Student: What surface does this nanobody cover? Its target is a bacterial polymerase nucleotidyl transferase domain-containing protein.

Target sequence: MTDQQTNDILIELKNKILQKYKLTEMRLFGSRARGDSGRHSDIDIFVRISDVNRATEEAVFDLAYETELAYNCLIDIFVFDDKALGGIHFWTPVYQNILREGLVI

Starting nanobody: EVQLVESGGGLVQPGGSLTLSCAASGFTFSLRIVAWYRQAPGKKRELVAGIFGRSLTDYMDSVKGRFTISRDNAKNSVYLQMNSLRAEDTAVYYCAASTSTGFGPDYWGQGTLVTVSS

Computed backbone of the complex, before any changes:
Amino acid sequence: MTDQQTNDILIELKNKILQKYKLTEMRLFGSRARGDSGRHSDIDIFVRISDVNRATEEAVFDLAYETELAYNCLIDIFVFDDKALGGIHFWTPVYQNILREGLVI
Amino acid sequence: EVQLVESGGGLVQPGGSLTLSCAASGFTFSLRIVAWYRQAPGKKRELVAGIFGRSLTDYMDSVKGRFTISRDNAKNSVYLQMNSLRAEDTAVYYCAASTSTGFGPDYWGQGTLVTVSS
Repeated sequence: MTDQQTNDILIELKNKILQKYKLTEMRLFGSRARGDSGRHSDIDIFVRISDVNRATEEAVFDLAYETELAYNCLIDIFVFDDKALGGIHFWTPVYQNILREGLVI
Repeated sequence: EVQLVESGGGLVQPGGSLTLSCAASGFTFSLRIVAWYRQAPGKKRELVAGIFGRSLTDYMDSVKGRFTISRDNAKNSVYLQMNSLRAEDTAVYYCAASTSTGFGPDYWGQGTLVTVSS
């Protein structure tokens, strides 16, 4: 999968999320953001959304899964609440990596 | 429902090694995060290592280079290889798992005690 194909997929996913939710930030991170990805590399995505609950999170996971099926790709998506203290409930090191390496989409 | 069972804790000398295992059962295919936490007496529970998504791993600073988290999806098991153990690694170690990335762990094991002492 090319860098352009990845960007097109992410823009489509971003627009689907924006149709239903207050998406405040989306970043690509990991090997594809660093430019050292292979064809087997996951698409690592961070999204920050206002007023997240479990239903919102599950709906976003479902959109990512539909995108995986449509484009035959692997997506790891990380959903954070815009209002929770820094947007991280579980993994501060992952969030720091996203800030350091992530490309805003 | 997911159930997590830890094993492999024990008494070990400083500089020694120990492998912790976590057997998972139930609807494990929905888990997005698997992790090891530890809690020493009088201290708060802290994240030691985790696998986030399919392959992203991370570790607390004090264990980097000494501990390795891995999983075997065919066995529904998560492992923590602990090398070069130190007295400060003494704690109850908990396996934890989550179906979520935006909320804390959904499931906890009962814990396994690791004691590092001369």

Tutor: It covers a strand and neighbouring helices, where aromatic and charged side chains lie close together. The binder's CDR1 meets target Phe61 and Trp91, CDR2 lies by Asp76 and Phe78, and CDR3 reaches Arg54 and Glu57. Numbering is sequential along each chain, with no antibody scheme. Every structure and outcome here is computed, and none has been checked by experiment.

Student: What happens with phenylalanine 52 to leucine and arginine 54 to isoleucine?

Tutor: The pair is predicted to be strongly deleterious. Originally, binder Phe52 rests against target Phe78 and Trp91, while binder Arg54 forms salt bridges with Glu68 and Asp76. The replacements remove an aromatic ring and a positive charge, and the variant cannot be placed reliably. Either loss could be responsible.

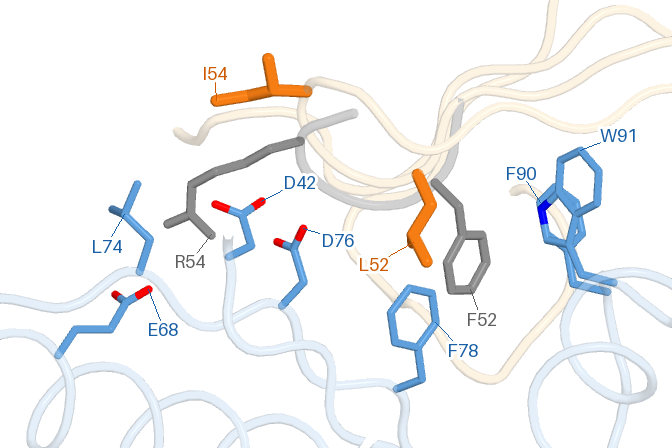
Arginine 54 to isoleucine and phenylalanine 52 to leucine are overlaid on the earlier pose, with old side chains gray, new ones orange, and target residues, including Asp76 and Trp91, blue. Here and below, any dashes link polar atoms that lie close in one sampled model; only those that persist from model to model count as bonds in the text.

Student: And arginine 54 to tyrosine with aspartate 58 to methionine?

Tutor: This too is predicted to be strongly deleterious, with no dependable pose. Binder Asp58 only grazes target Pro93 and Val94. Tyrosine cannot reproduce arginine's salt bridges, but its effect is not isolated.

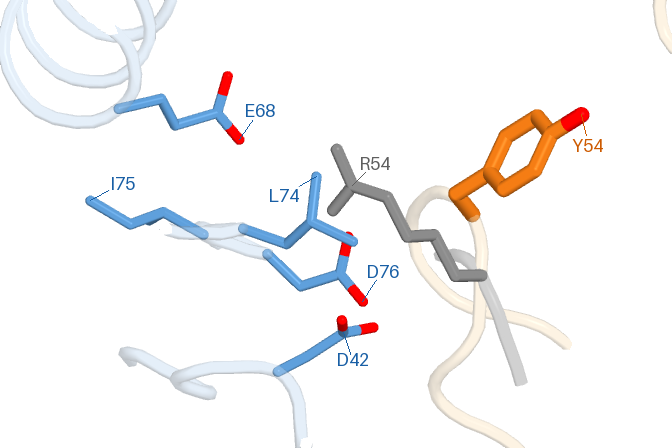
Arginine 54 to tyrosine is shown beside target Glu68 and Asp76.

Student: What about phenylalanine 29 to serine with arginine 32 to lysine?

Tutor: The prediction is neutral. Binder position 29 makes no lasting contact either way, and Lys32 leans on target Phe61 as arginine does, plausibly because both offer a long aliphatic stem.

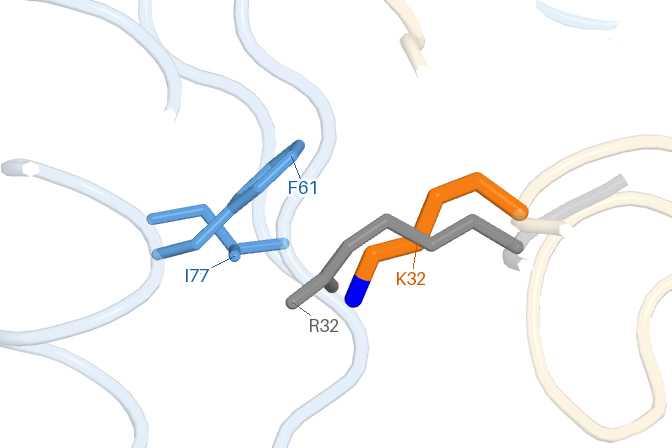
Arginine 32 to lysine is shown near target Phe61 and Ile77.

Student: And phenylalanine 29 to serine alone?

Tutor: It is predicted to be neutral as well. Neither side chain at this CDR1 position engages the target steadily. The starting sequence remains the working design.

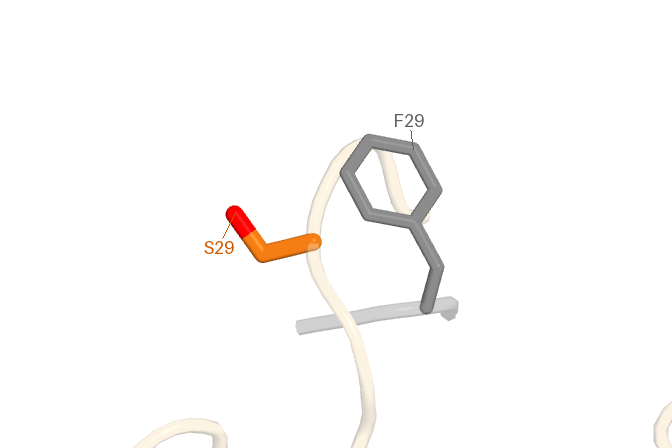
Phenylalanine 29 to serine is shown with the old binder overlaid on the new pose and no target residue close enough to draw.

Student: What does glycine 102 to isoleucine do?

Tutor: It is predicted to be beneficial and enters the working design. In CDR3, glycine's backbone hydrogen-bonds to target Glu57 and Val79. Isoleucine instead nestles against Val52, Val79, Phe80 and Asp81, suggesting that covering this largely nonpolar patch outweighs those bonds. Contact with target Phe90 also passes from binder Pro105 to Leu47.

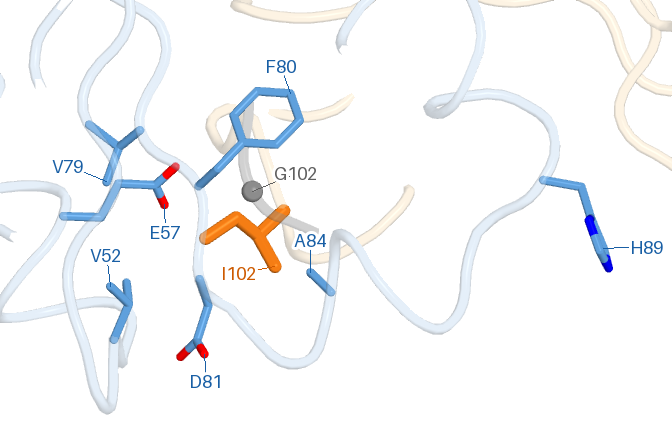
Glycine 102 to isoleucine is shown among target Val52, Val79, Phe80 and Asp81.

Student: What about threonine 101 to isoleucine, next door?

Tutor: Here the replacement is predicted to be strongly deleterious. Binder Thr101 touches target Phe78, hydrogen-bonds to the Val79 backbone, and holds Glu57 through both side chain and backbone. Isoleucine shifts to Phe80 and Trp91, with a backbone bond to the latter. Losing the loop's hold on Glu57 altogether may be the cost.

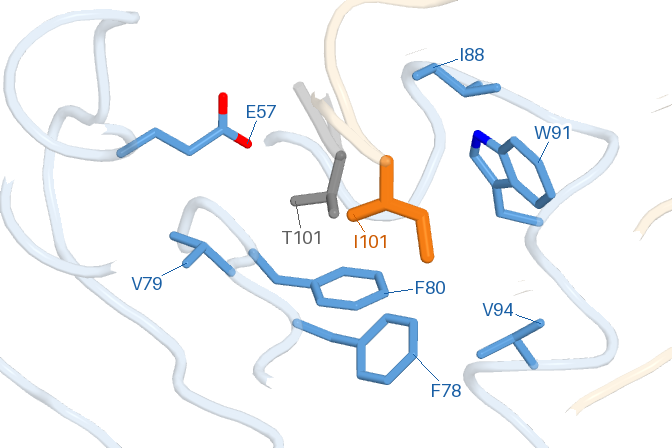
Threonine 101 to isoleucine is shown with target Glu57, Phe80 and Trp91.

Student: How do aspartate 58 to proline, serine 100 to glutamate and aspartate 106 to glycine fare?

Tutor: Together they are predicted to be strongly deleterious, leaving the pose uncertain. Binder Ser100 hydrogen-bonds to target Glu57, which glutamate might repel. Glycine removes binder Asp106's salt bridge to target Arg54, and proline constrains the backbone facing target Pro93 and Val94. Any of these could contribute.

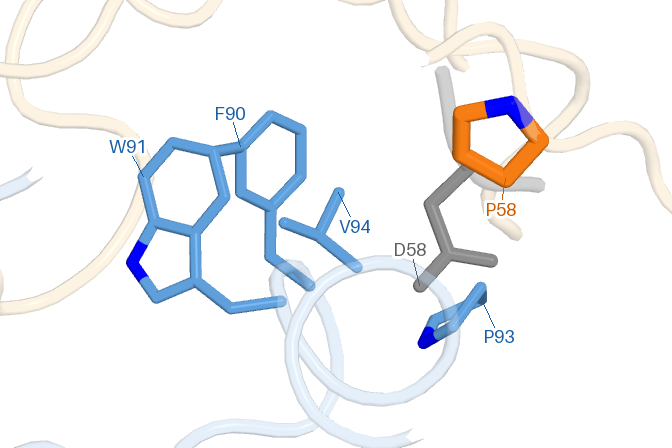
Aspartate 58 to proline is shown near target Pro93 and Val94.

Student: And phenylalanine 103 to glycine?

Tutor: A strongly deleterious effect is predicted. This CDR3 ring lies across target Val52, Asn53 and Arg54, and without it no convincing pose emerges. It probably anchors the loop, which glycine may also loosen.

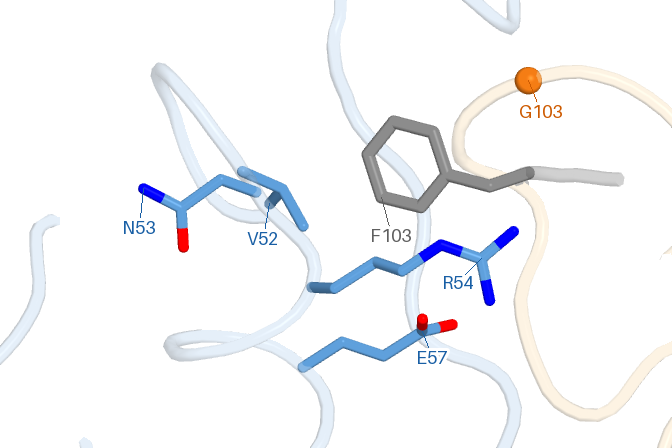
Phenylalanine 103 to glycine is overlaid on the earlier pose beside target Val52, Asn53 and Arg54.

Student: What about isoleucine 33 to tryptophan, serine 100 to tyrosine and threonine 101 to alanine?

Tutor: That variant is predicted to be strongly deleterious and has no reliable placement. In the working design, Ile33 touches target Trp91, while Ser100 and Thr101 bond to target Glu57. Two bulky rings might crowd the interface, and alanine drops a hydroxyl, but these effects cannot be separated.

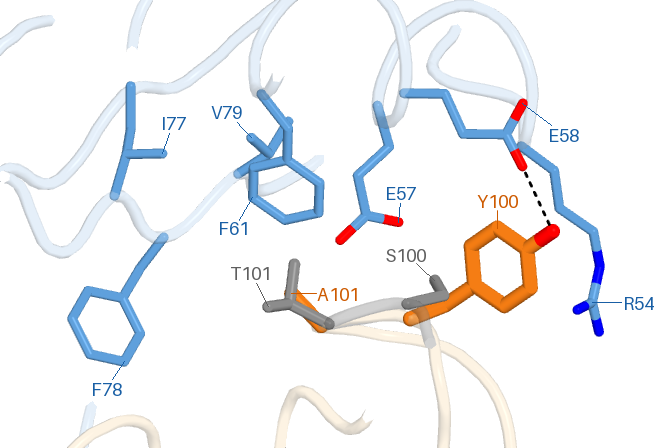
Threonine 101 to alanine and serine 100 to tyrosine are shown around target Glu57 and Phe78.

Student: And serine 30 to glycine with threonine 101 to isoleucine?

Tutor: Again the prediction is strongly deleterious, with the pose unresolved. Binder Ser30 has no stable target contact, whereas Thr101 bonds to target Glu57 and Val79. The result agrees with isoleucine alone on this same working design.

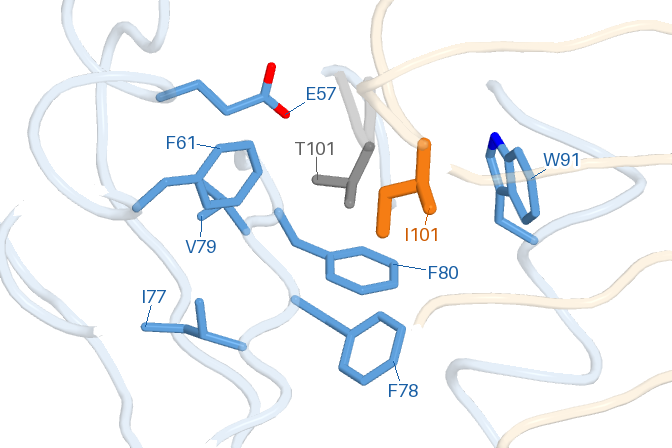
Threonine 101 to isoleucine is shown near target Glu57, Phe78 and Val79.

Student: What comes of isoleucine 33 to threonine, arginine 54 to histidine and aspartate 58 to glutamine?

Tutor: The combination is predicted to be beneficial and becomes the working design. Binder Arg54, by now salt-bridged to target Asp42, gives way to a histidine that hydrogen-bonds there and keeps the backbone bond to Asp76. Binder Gln58 retains target Val94 and trades Pro93 for Phe90, bonding to its backbone, perhaps through its longer reach and amide donor. Binder Thr33 no longer touches Trp91. No single replacement can take the credit.

Elsewhere, binder Phe52 and Thr101 leave target Phe78. Thr101 also loses its side-chain bond to Glu57 and meets Trp91, while binder Ile102 gains Ala84.

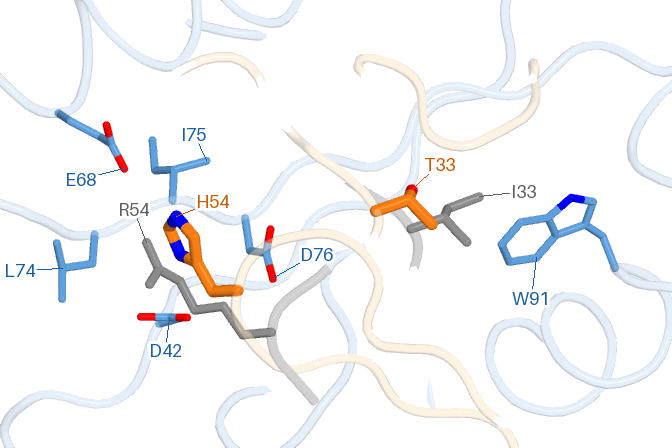
Arginine 54 to histidine and isoleucine 33 to threonine are shown with target Asp42, Asp76 and Trp91.

Student: And phenylalanine 29 to serine with threonine 101 to isoleucine?

Tutor: This pair is predicted to be beneficial, and both join the working design. Binder position 29 still makes no steady contact. Ile101 keeps threonine's backbone bond to target Glu57 and its contact with Trp91, and adds Phe61 and Phe78. With threonine's side-chain bond already gone, isoleucine may now gain aromatic neighbours at little cost. That would explain the reversal, although neither replacement is tested alone in this setting.

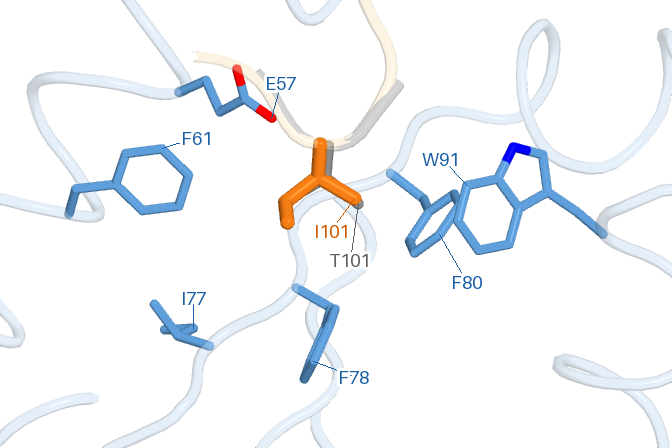
Threonine 101 to isoleucine is shown among target Glu57, Phe61, Phe78 and Trp91.

Student: What does aspartate 106 to tyrosine do?

Tutor: It is predicted to be deleterious. Tyrosine rests against target Arg54, as binder Ser100 now does, but this apparently fails to make up for aspartate's salt bridge to that arginine.

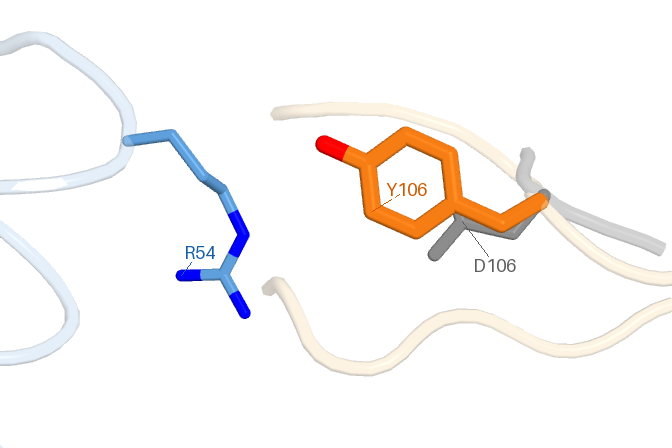
Aspartate 106 to tyrosine is shown beside target Arg54.

Student: And glutamine 58 to methionine?

Tutor: The predicted effect is neutral, so glutamine stays. Methionine keeps the contacts with target Phe90 and Val94 without the hydrogen bond, suggesting that nonpolar packing can serve about equally well here.

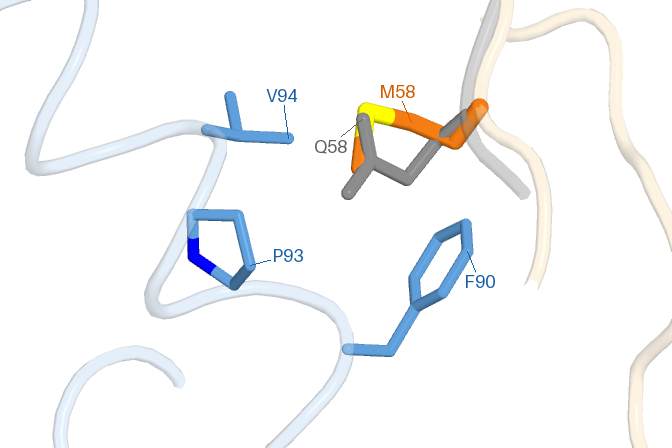
Glutamine 58 to methionine is shown near target Phe90 and Val94.

Student: What about aspartate 106 to leucine?

Tutor: Leucine is predicted to be strongly deleterious. It loses the salt bridge and finds no steady partner. Binder Thr99 and Ser100 pick up contacts with target Arg54, but binder His54 and Gln58 lose their hydrogen bonds to Asp42 and Phe90. As with tyrosine, the missing negative charge seems to matter.

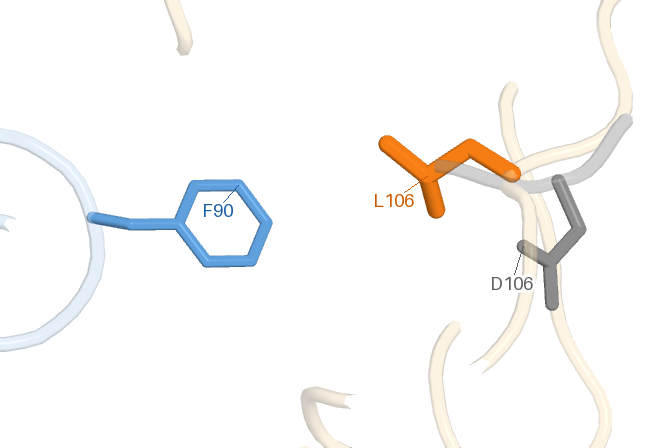
Aspartate 106 to leucine is shown with target Phe90, the old binder overlaid on the new pose.

Student: How about glycine 50 to glutamate, serine 55 to alanine and phenylalanine 103 to arginine?

Tutor: The set is predicted to be strongly deleterious and yields no trustworthy pose. Binder Gly50 has no consistent contact, and Ser55 only brushes target Asp42 and Asp76. Exchanging the Phe103 ring for a positive charge beside target Arg54 is a plausible cause, though the other replacements may contribute.

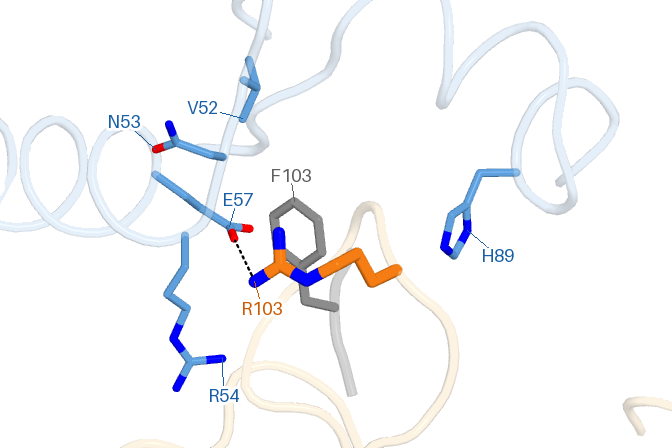
Phenylalanine 103 to arginine is shown near target Val52, Asn53 and Arg54.

Student: And phenylalanine 103 to tryptophan?

Tutor: The prediction is deleterious. Tryptophan keeps target Val52, Asn53 and Arg54 and adds Glu57. However, binder Ile102 trades target Ala84 for Trp91, and binder Gln58 loses its bond to Phe90. The larger ring may disturb the surrounding fit.

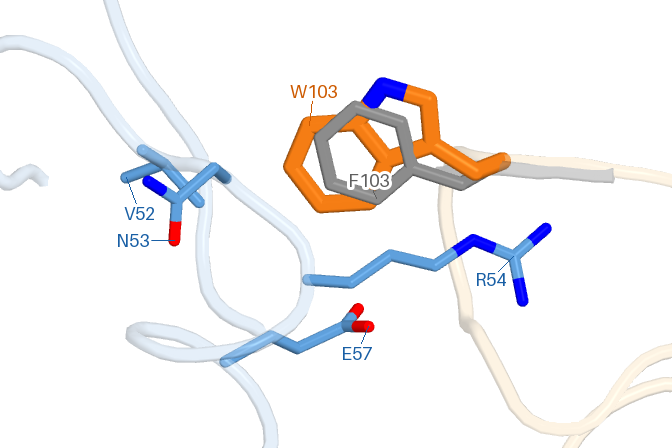
Phenylalanine 103 to tryptophan is shown with target Val52, Asn53, Arg54 and Glu57.

Student: What about phenylalanine 52 to valine with glutamine 58 to lysine?

Tutor: They are predicted to be deleterious together. Binder Val52 keeps target Trp91 but exchanges Phe90 for Phe78. Binder Lys58 still touches Phe90, losing the hydrogen bond and Val94. Contacts also shift elsewhere, so poorer coverage around target Phe90 is only a possible explanation.

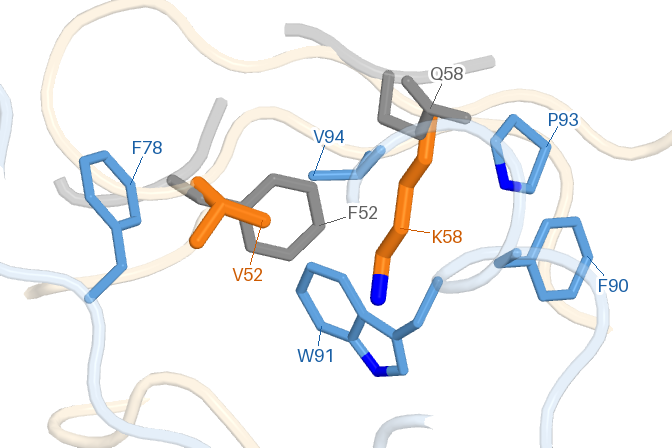
Phenylalanine 52 to valine and glutamine 58 to lysine are shown near target Phe78, Phe90, Trp91 and Val94.

Student: Which design comes out best overall?

Tutor: The working design with Ser29, Thr33, His54, Gln58, Ile101 and Ile102. It is predicted to be far better than the start, with a confidently modelled interface.

Final sequence: EVQLVESGGGLVQPGGSLTLSCAASGFTSSLRTVAWYRQAPGKKRELVAGIFGHSLTQYMDSVKGRFTISRDNAKNSVYLQMNSLRAEDTAVYYCAASTSIIFGPDYWGQGTLVTVSS

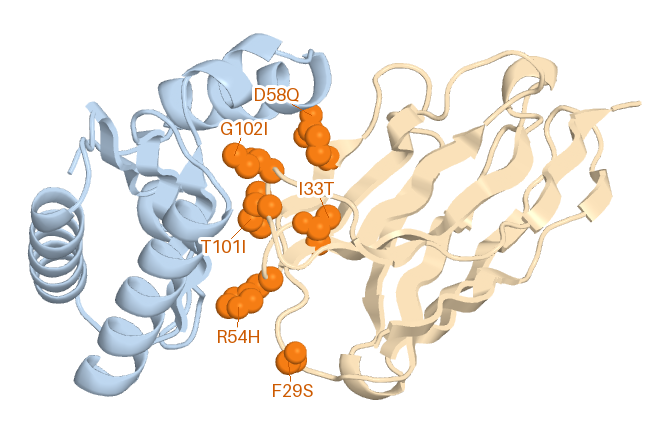
The final complex is shown with the target pale blue, the binder pale orange, and side chains that differ from the start as orange spheres.

Student: So what does this target want from a binder?

Tutor: The predictions favor a hydrophobic CDR3 held by polar contacts: Ile102 against target Phe80 and Ala84, Phe103 across target Val52 to Arg54, Ser100 bonded to target Glu57, and acidic Asp106 paired with target Arg54. Binder Ile101 appears to suit the target's Phe61, Phe78 and Trp91, provided its backbone still reaches Glu57.

In CDR2, the favored design keeps aromatic Phe52 against target Phe90 and Trp91, and offers target Asp42 a hydrogen-bonding partner in His54. Glutamine or methionine serves at binder position 58, while positions 29 and 32 tolerate serine and lysine respectively.

The predictions argue against removing or enlarging the ring at binder position 103, losing the charge at 106, or adding hydrophobic bulk at the expense of the loop's hold on target Glu57.